Researcher: The target is a thiol reductase thioredoxin from an Archaeoglobales archaeon: MIELNKENFDETISNGIVLVDFYSKQCGKCKLIEPILDDLSTKFNVKFAKLNVRENREIARRYGIIGLPVLILFENGKVLGKLKPKSDKEVKEFIESFLKS

The starting binder is an antibody Fv, numbered sequentially along each chain: VH: QVQLQESGPGLVAPSQSLSITCTVSGFSLSSAVINWVRQPPGKGLEWLGMILPDDDTSYNSALKSRLSISKDNSKSQVFLKMNSLHTDDTARYYCARLKHGAMGYWGQGTTLTVSS VL: DIVLTQSPASLSASVGETVTITCRASGNAGTNLAWYQQKQGKSPQLLVYYVSNLMDGVPSRFSGSGSGTQYSLKINSLQPEDFGSYYCQHRDGLTLTFGGGTKLEIK

Computed backbone of the complex, before any changes:
Amino acid sequence: MIELNKENFDETISNGIVLVDFYSKQCGKCKLIEPILDDLSTKFNVKFAKLNVRENREIARRYGIIGLPVLILFENGKVLGKLKPKSDKEVKEFIESFLKS
Amino acid sequence: QVQLQESGPGLVAPSQSLSITCTVSGFSLSSAVINWVRQPPGKGLEWLGMILPDDDTSYNSALKSRLSISKDNSKSQVFLKMNSLHTDDTARYYCARLKHGAMGYWGQGTTLTVSS
Amino acid sequence: DIVLTQSPASLSASVGETVTITCRASGNAGTNLAWYQQKQGKSPQLLVYYVSNLMDGVPSRFSGSGSGTQYSLKINSLQPEDFGSYYCQHRDGLTLTFGGGTKLEIK
């Protein structure tokens, strides 16, 4: 997964569909979900990325990130939806709501 | 197997409120996008709104002031509320699950008649 | 918001004919365009998503095409079970819009 920061976030989400994992190193659930997202990133033709909220507080505030982890699906820079992920099945169902494949 | 089923009051008087329940099975409501659609007798389809996994909602702008969509993930239920009913709200009401950016799974619908 | 205008509003055709139903968008609708079939007394069913992708179980005699403001659903070799109403639908972010529908009657 691509690591996002203030320099690449806006460009990365601006074209097509992008899934962003909002996480922190202090978040235990975030560590459990990351391997699931890495695996799914090889199975879907969608850009998977991650953003550390502690290092990018302005971006986290922009999208109202309150609890972690949060997945946000973007389409051409606009939010399509947010998910508090629990399993790979939930992440797949969420992505498939909007994707052709 | 994915299933959706609507239930509602059938007949309601004008100026009253509508409450319709969509009960789902075969998938997790906490990861799904559920839409409401209506169809007046002999007329076309009208999208009413949707509820997202995080309970955020989007509504048809023409009806937004009268609509409320909510859900209870533990009961696998989605709720449509519509206030200030008038006879033009007579229609068949559907819930549907989003897939591929479209409504891939539909309930059978429930009929609402608004009449004195 | 984008308005979808379907044409014709109704048509009659014989079994074995090829028909084309048109959906015109008031602005660029892109690839978020779908087609539904609704048989009388039944719920709508998704036929085509992302302009040209068929849902599983949809016969290959159906095809979708188009771009920009002009989209079409084509039914080759029309069958008796194909009669009913057809709707196009566009998604713009979290807003969905239907066309007015096309009623297809089999002669």

Where does it sit?

Modeller: On the target's C-terminal helix and tail, including Glu90, Phe94, Phe98 and Lys100, and on neighbouring strands carrying Glu75 and Leu80. Every structure and binding outcome here is a computational prediction, not a measurement. Binder residues carry VH or VL labels; the others are the target's.

Researcher: In the first trial, is the predicted effect of VH His100Tyr on affinity positive, negative, or null?

Modeller: Positive, so it becomes the current lead. This CDR-H3 position keeps its backbone hydrogen bonds with Glu96 and Ser97 and still rests against Leu99 and Lys100, though it stops bonding to their backbone. VH Val33 gains contact with Ser97. The contacts don't clearly explain the improvement.

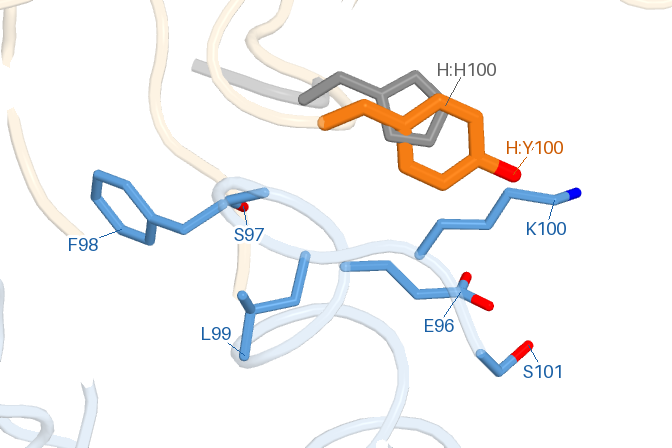
VH His100Tyr beside Glu96 through Ser101, with the old side chain gray, the new one orange and target residues blue. Only one of the repeated predictions is pictured each time, with dashes for its possible hydrogen bonds; the text follows the consensus of the predictions, so the two can differ.

Researcher: If I introduce VL Arg91Lys, does predicted binding go down?

Modeller: Yes, sharply. In CDR-L3, arginine forms a salt bridge with Glu75 and lies against Phe98. Lysine keeps only the Phe98 contact, and VL Leu94 loses that ring. Charge alone seems insufficient; arginine's reach and broad guanidinium group probably matter.

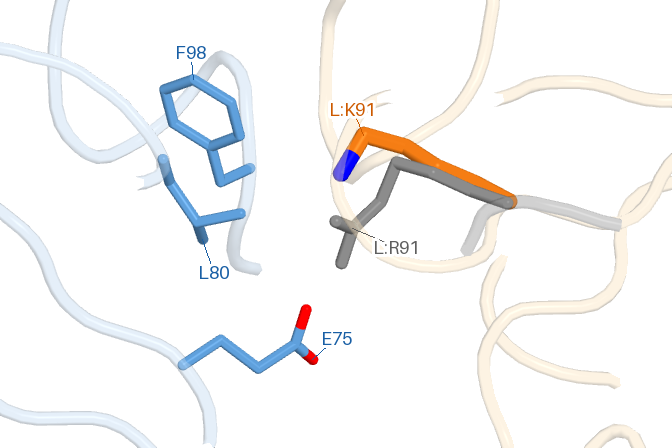
VL Arg91Lys with Glu75, Leu80 and Phe98.

Researcher: Would VL Tyr49Trp be expected to bind any differently from the current lead?

Modeller: Yes, more weakly. Either ring at this framework position leans on Lys100, so the contacts leave the drop unexplained. The larger indole may fit less comfortably.

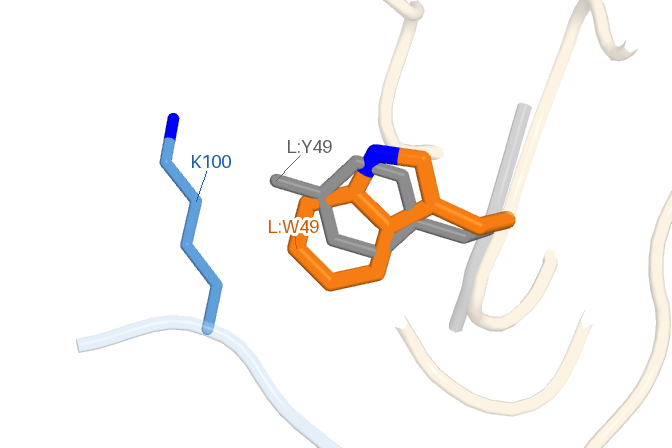
VL Tyr49Trp with Lys100.

Researcher: What is the predicted effect of VH Leu52Gln + VL Arg91Asn?

Modeller: Strongly negative. VH Leu52, in CDR-H2, only grazes Leu80 and Phe98, while VL Arg91 supplies the Glu75 salt bridge. The variant cannot be placed reliably, so its contacts are unknown. Removing arginine is a plausible cause, but both substitutions could contribute.

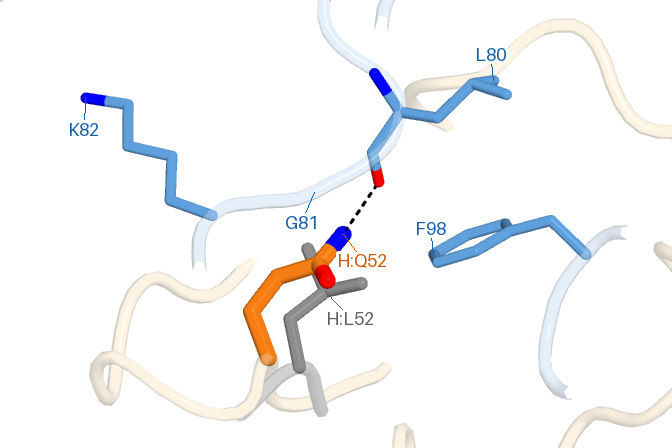
VH Leu52Gln with Leu80, Gly81, Lys82 and Phe98.

Researcher: Does modelled binding fall with VH Asp54Glu?

Modeller: No, it rises, and this becomes the current lead. The CDR-H2 aspartate touches only Lys82. Glutamate also reaches Leu83 and Lys84, hydrogen-bonding to the Lys84 backbone. An extra methylene apparently extends the acid along this lysine-bearing stretch.

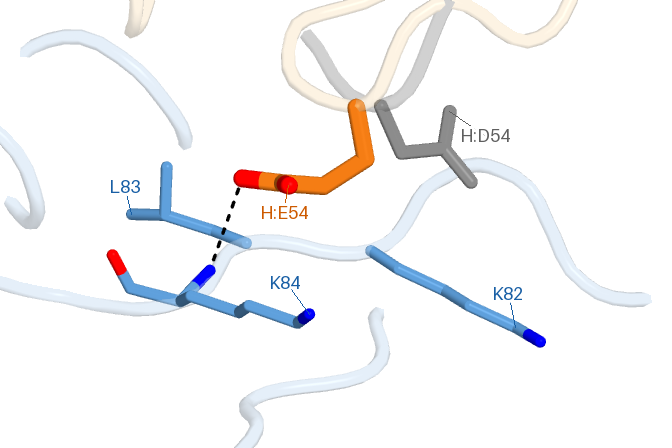
VH Asp54Glu with Lys82, Leu83 and Lys84.

Researcher: Would VH Lys99Leu + VL Gly93His change predicted binding?

Modeller: Yes, it strengthens, and both join the current lead. The original residues hardly meet the target. In CDR-H3, leucine now sits against Glu96. In CDR-L3, histidine hydrogen-bonds to Glu75 and the Val79 backbone and contacts Lys78 and Leu80, although VH Glu54 loses its Leu83 contact and backbone bond. A polar ring plausibly suits that strand edge, but neither substitution can take sole credit.

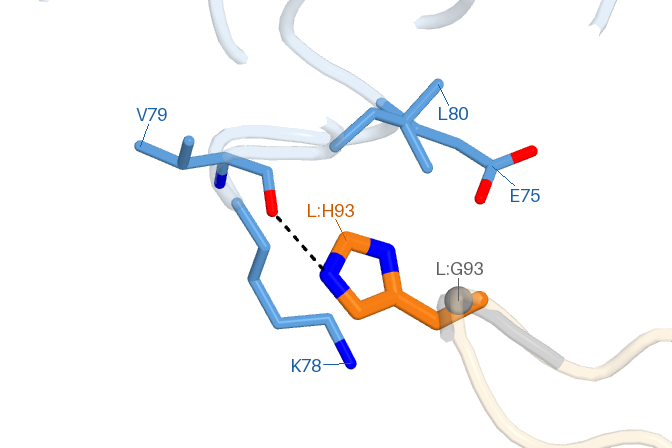
VL Gly93His with Glu75, Lys78, Val79 and Leu80.

Researcher: Is VL Tyr49Phe predicted to be positive, negative, or null?

Modeller: Null, so tyrosine stays. Phenylalanine meets Lys100 just as tyrosine does, suggesting that the hydroxyl is dispensable and a six-membered ring suffices.

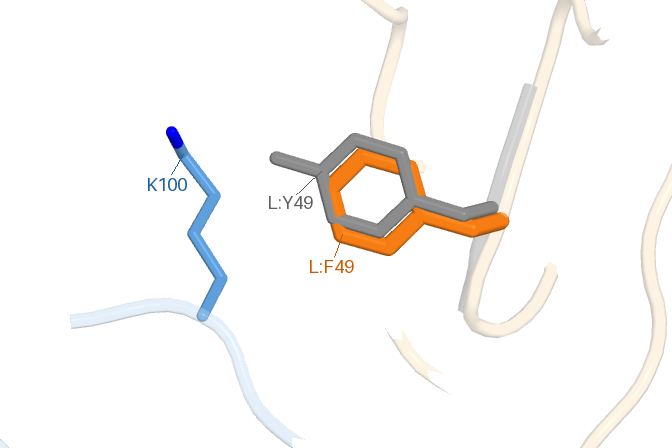
VL Tyr49Phe with Lys100.

Researcher: If I introduce VH Ser30Ile, does computed affinity go down?

Modeller: No, it holds steady, and serine stays. This CDR-H1 position trades a hydrogen bond to Glu90 for nonpolar contact with it, while VH Tyr100 gains contact with Glu96. The exchange appears roughly even.

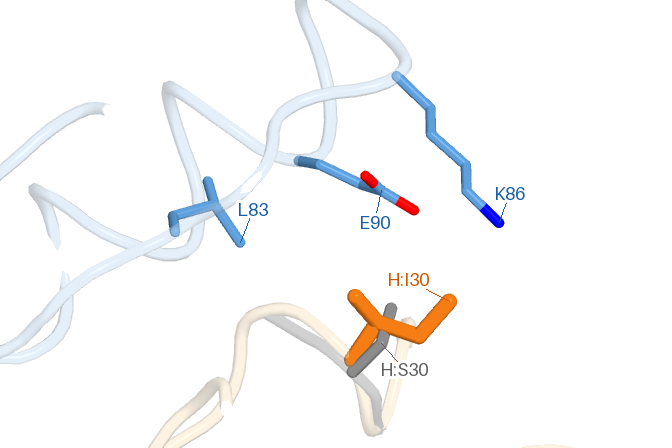
VH Ser30Ile with Leu83, Lys86 and Glu90.

Researcher: Would VH Tyr100Arg be expected to bind any differently?

Modeller: No, essentially the same, so it isn't adopted. Arginine keeps the backbone bonds with Glu96 and Ser97 and the Leu99 contact. It loses Lys100, which instead hydrogen-bonds to VL Thr31. The preserved backbone pairing may explain the tolerance.

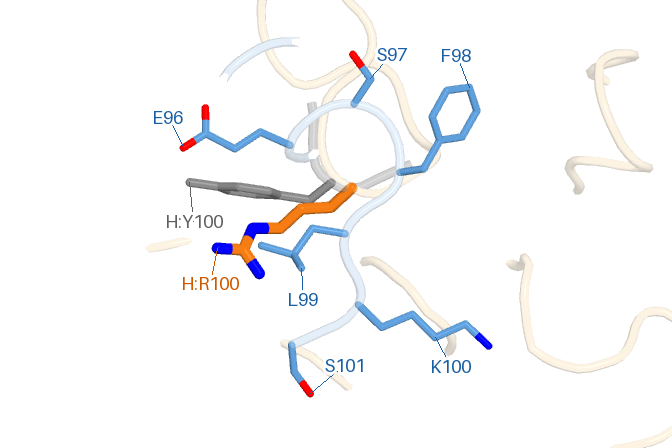
VH Tyr100Arg beside Glu96 through Ser101.

Researcher: Which way does VH Ser31Lys + VL Tyr50Val move predicted affinity?

Modeller: Down. The CDR-H1 lysine gains a salt bridge with Glu90 and a bond to the Lys84 backbone, but gives up serine's bond to Glu93. VH Ser28 and VH Ser30 also lose their Glu90 bonds. In CDR-L2, valine cannot replace tyrosine's hydrogen bond to the Phe98 backbone. The losses seem to outweigh the gains, though either substitution could be responsible.

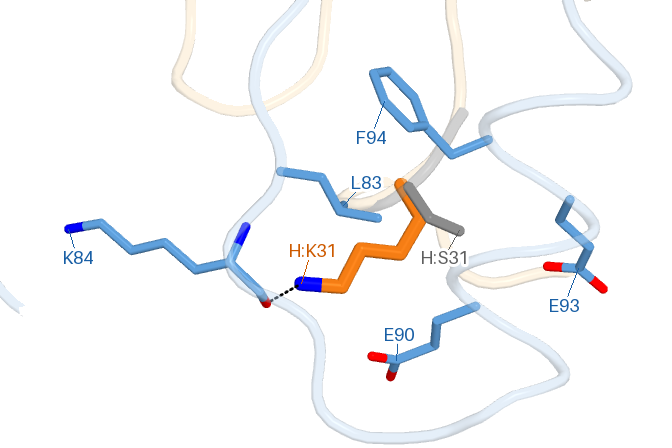
VH Ser31Lys with Lys84, Glu90, Glu93 and Phe94.

Researcher: Does predicted binding drop with VL Tyr49Gly + VL Leu94Phe?

Modeller: Yes, steeply. Glycine leaves no side chain to support Lys100, and VH Tyr100 loses it too. The CDR-L3 phenylalanine retains leucine's contact with Leu80 but not with Phe98. Both changes plausibly loosen the hold on the target's C-terminal end, despite a new salt bridge from VH Arg97 to Glu96.

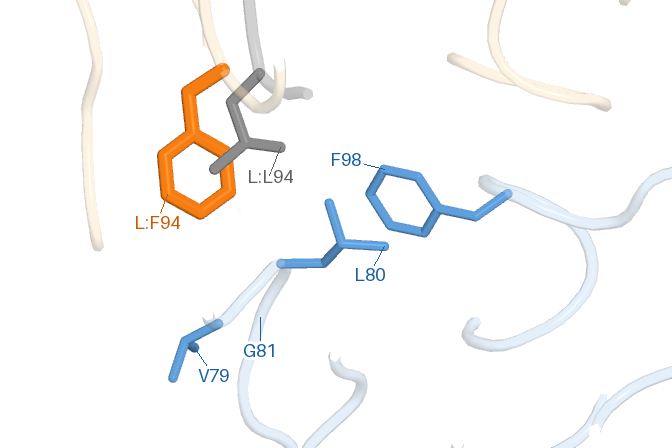
VL Leu94Phe with Val79, Leu80, Gly81 and Phe98.

Researcher: Would VH Tyr100Ile differ from the current lead in modelled binding?

Modeller: Not appreciably, so tyrosine remains. Isoleucine preserves the backbone bonds and the contacts with Leu99 and Lys100. Aromaticity seems unnecessary here, and why histidine fares worse remains unclear.

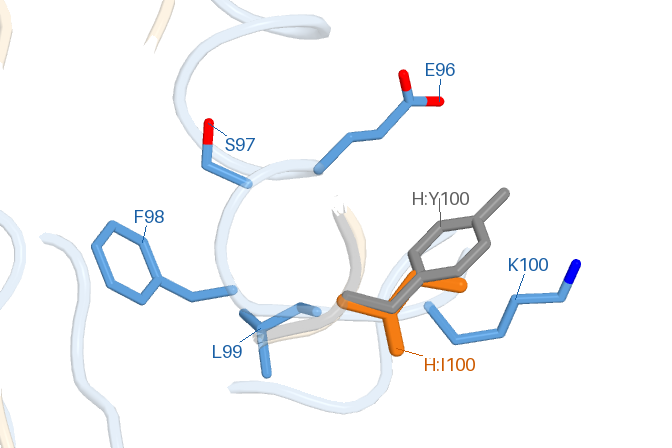
VH Tyr100Ile beside Glu96 through Lys100.

Researcher: Is the computed effect of VH Ser28Tyr + VL Arg91Gly positive, negative, or null?

Modeller: Strongly negative. The CDR-H1 tyrosine loses serine's bonds to Glu90 and Glu93, and glycine loses Glu75 and Phe98. The binder shifts, and contacts with Lys100 disappear. This fits the other arginine replacements, although tyrosine may share the blame.

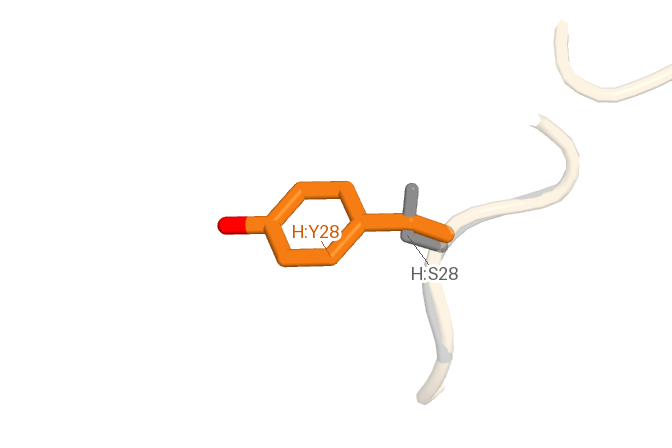
VH Ser28Tyr, with the old binder overlaid on the new pose and no target residue near enough to draw.

Researcher: If I introduce VH Ser28Lys + VH Leu98Ile, does predicted binding go down?

Modeller: Yes, by a lot. Lysine keeps the backbone bond to Glu93 but touches Glu90 without serine's hydrogen bond or a salt bridge. In CDR-H3, isoleucine keeps leucine's contact with Ser97 but loses Phe98, as does VL Leu94. This trial alone cannot separate the two.

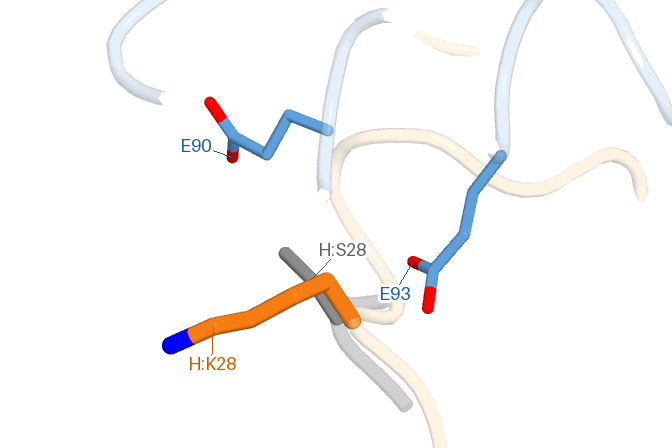
VH Ser28Lys with Glu90 and Glu93.

Researcher: Would VH Leu98Ile alone be expected to bind differently from the current lead?

Modeller: No, about the same, so leucine stays. The same Phe98 contacts vanish, while new hydrogen bonds, including VL Asn32 to Glu75, may compensate. That implicates VH Ser28Lys in the previous drop, alone or in combination.

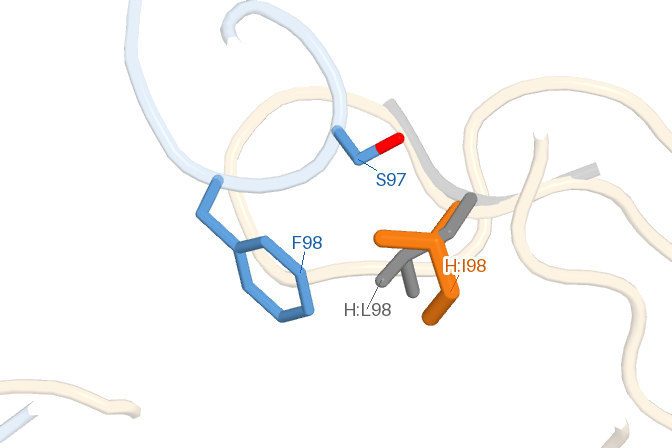
VH Leu98Ile with Ser97 and Phe98.

Researcher: What effect is predicted for VH Pro53Trp + VL His93Trp?

Modeller: A large negative one. In CDR-H2, tryptophan extends proline's Phe94 contact to Gly81, Ser97 and Phe98, but VH Val33 loses the latter two. The VL tryptophan keeps Lys78 and the Val79 backbone bond while losing Glu75 and Leu80. Bulk at either position may displace better-fitting contacts.

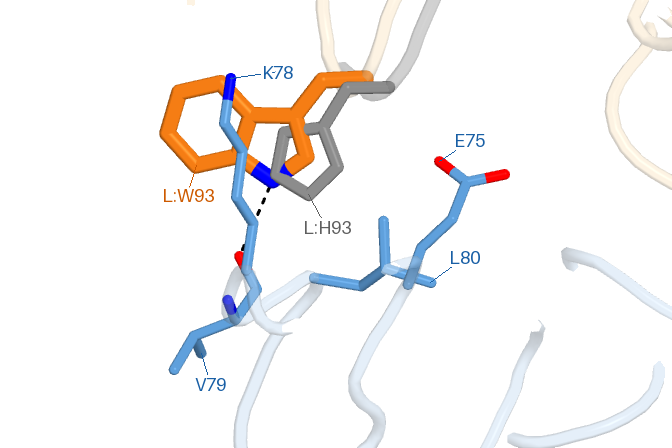
VL His93Trp with Glu75, Lys78, Val79 and Leu80.

Researcher: Which design is best overall?

Modeller: The one carrying VH Asp54Glu + VH Lys99Leu + VH His100Tyr + VL Gly93His. Its interface is confidently modelled, and its predicted binding is far better than the start's: VH: QVQLQESGPGLVAPSQSLSITCTVSGFSLSSAVINWVRQPPGKGLEWLGMILPEDDTSYNSALKSRLSISKDNSKSQVFLKMNSLHTDDTARYYCARLLYGAMGYWGQGTTLTVSS VL: DIVLTQSPASLSASVGETVTITCRASGNAGTNLAWYQQKQGKSPQLLVYYVSNLMDGVPSRFSGSGSGTQYSLKINSLQPEDFGSYYCQHRDHLTLTFGGGTKLEIK

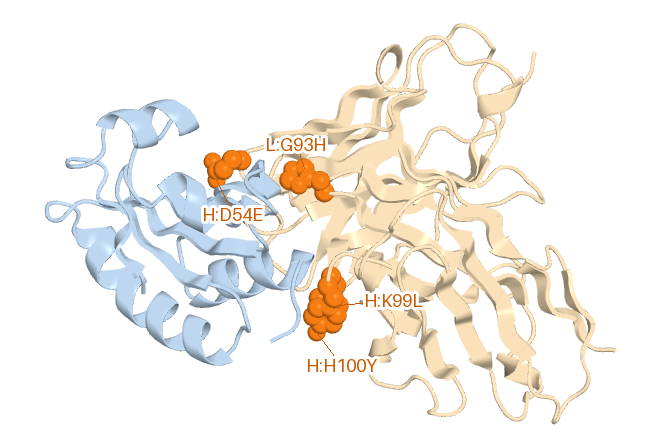
The final complex, with the target pale blue, the binder pale orange and the substituted side chains as orange spheres.

Researcher: What does this target want from a binder?

Modeller: The predictions favor arginine at VL 91, bridging Glu75 and touching Phe98; every variant without it fares far worse. They favor glutamate at VH 54 along Lys82 and Lys84 and, as a pair, histidine at VL 93 on the strand edge with leucine at VH 99 against Glu96.

VH 100 pairs with the helix end through its backbone and accepts tyrosine, arginine or isoleucine. VL 49 suits tyrosine or phenylalanine against Lys100, but not tryptophan. Around Phe98, the best design retains VH Val33, VH Leu98, VL Leu94 and the hydrogen-bonding VL Tyr50.

On evidence from paired substitutions, the predictions also favor keeping serine at VH 28 and VH 31, facing Glu90 and Glu93, and avoiding lysine there or bulky aromatics at VH 53, VL 93 and VL 94.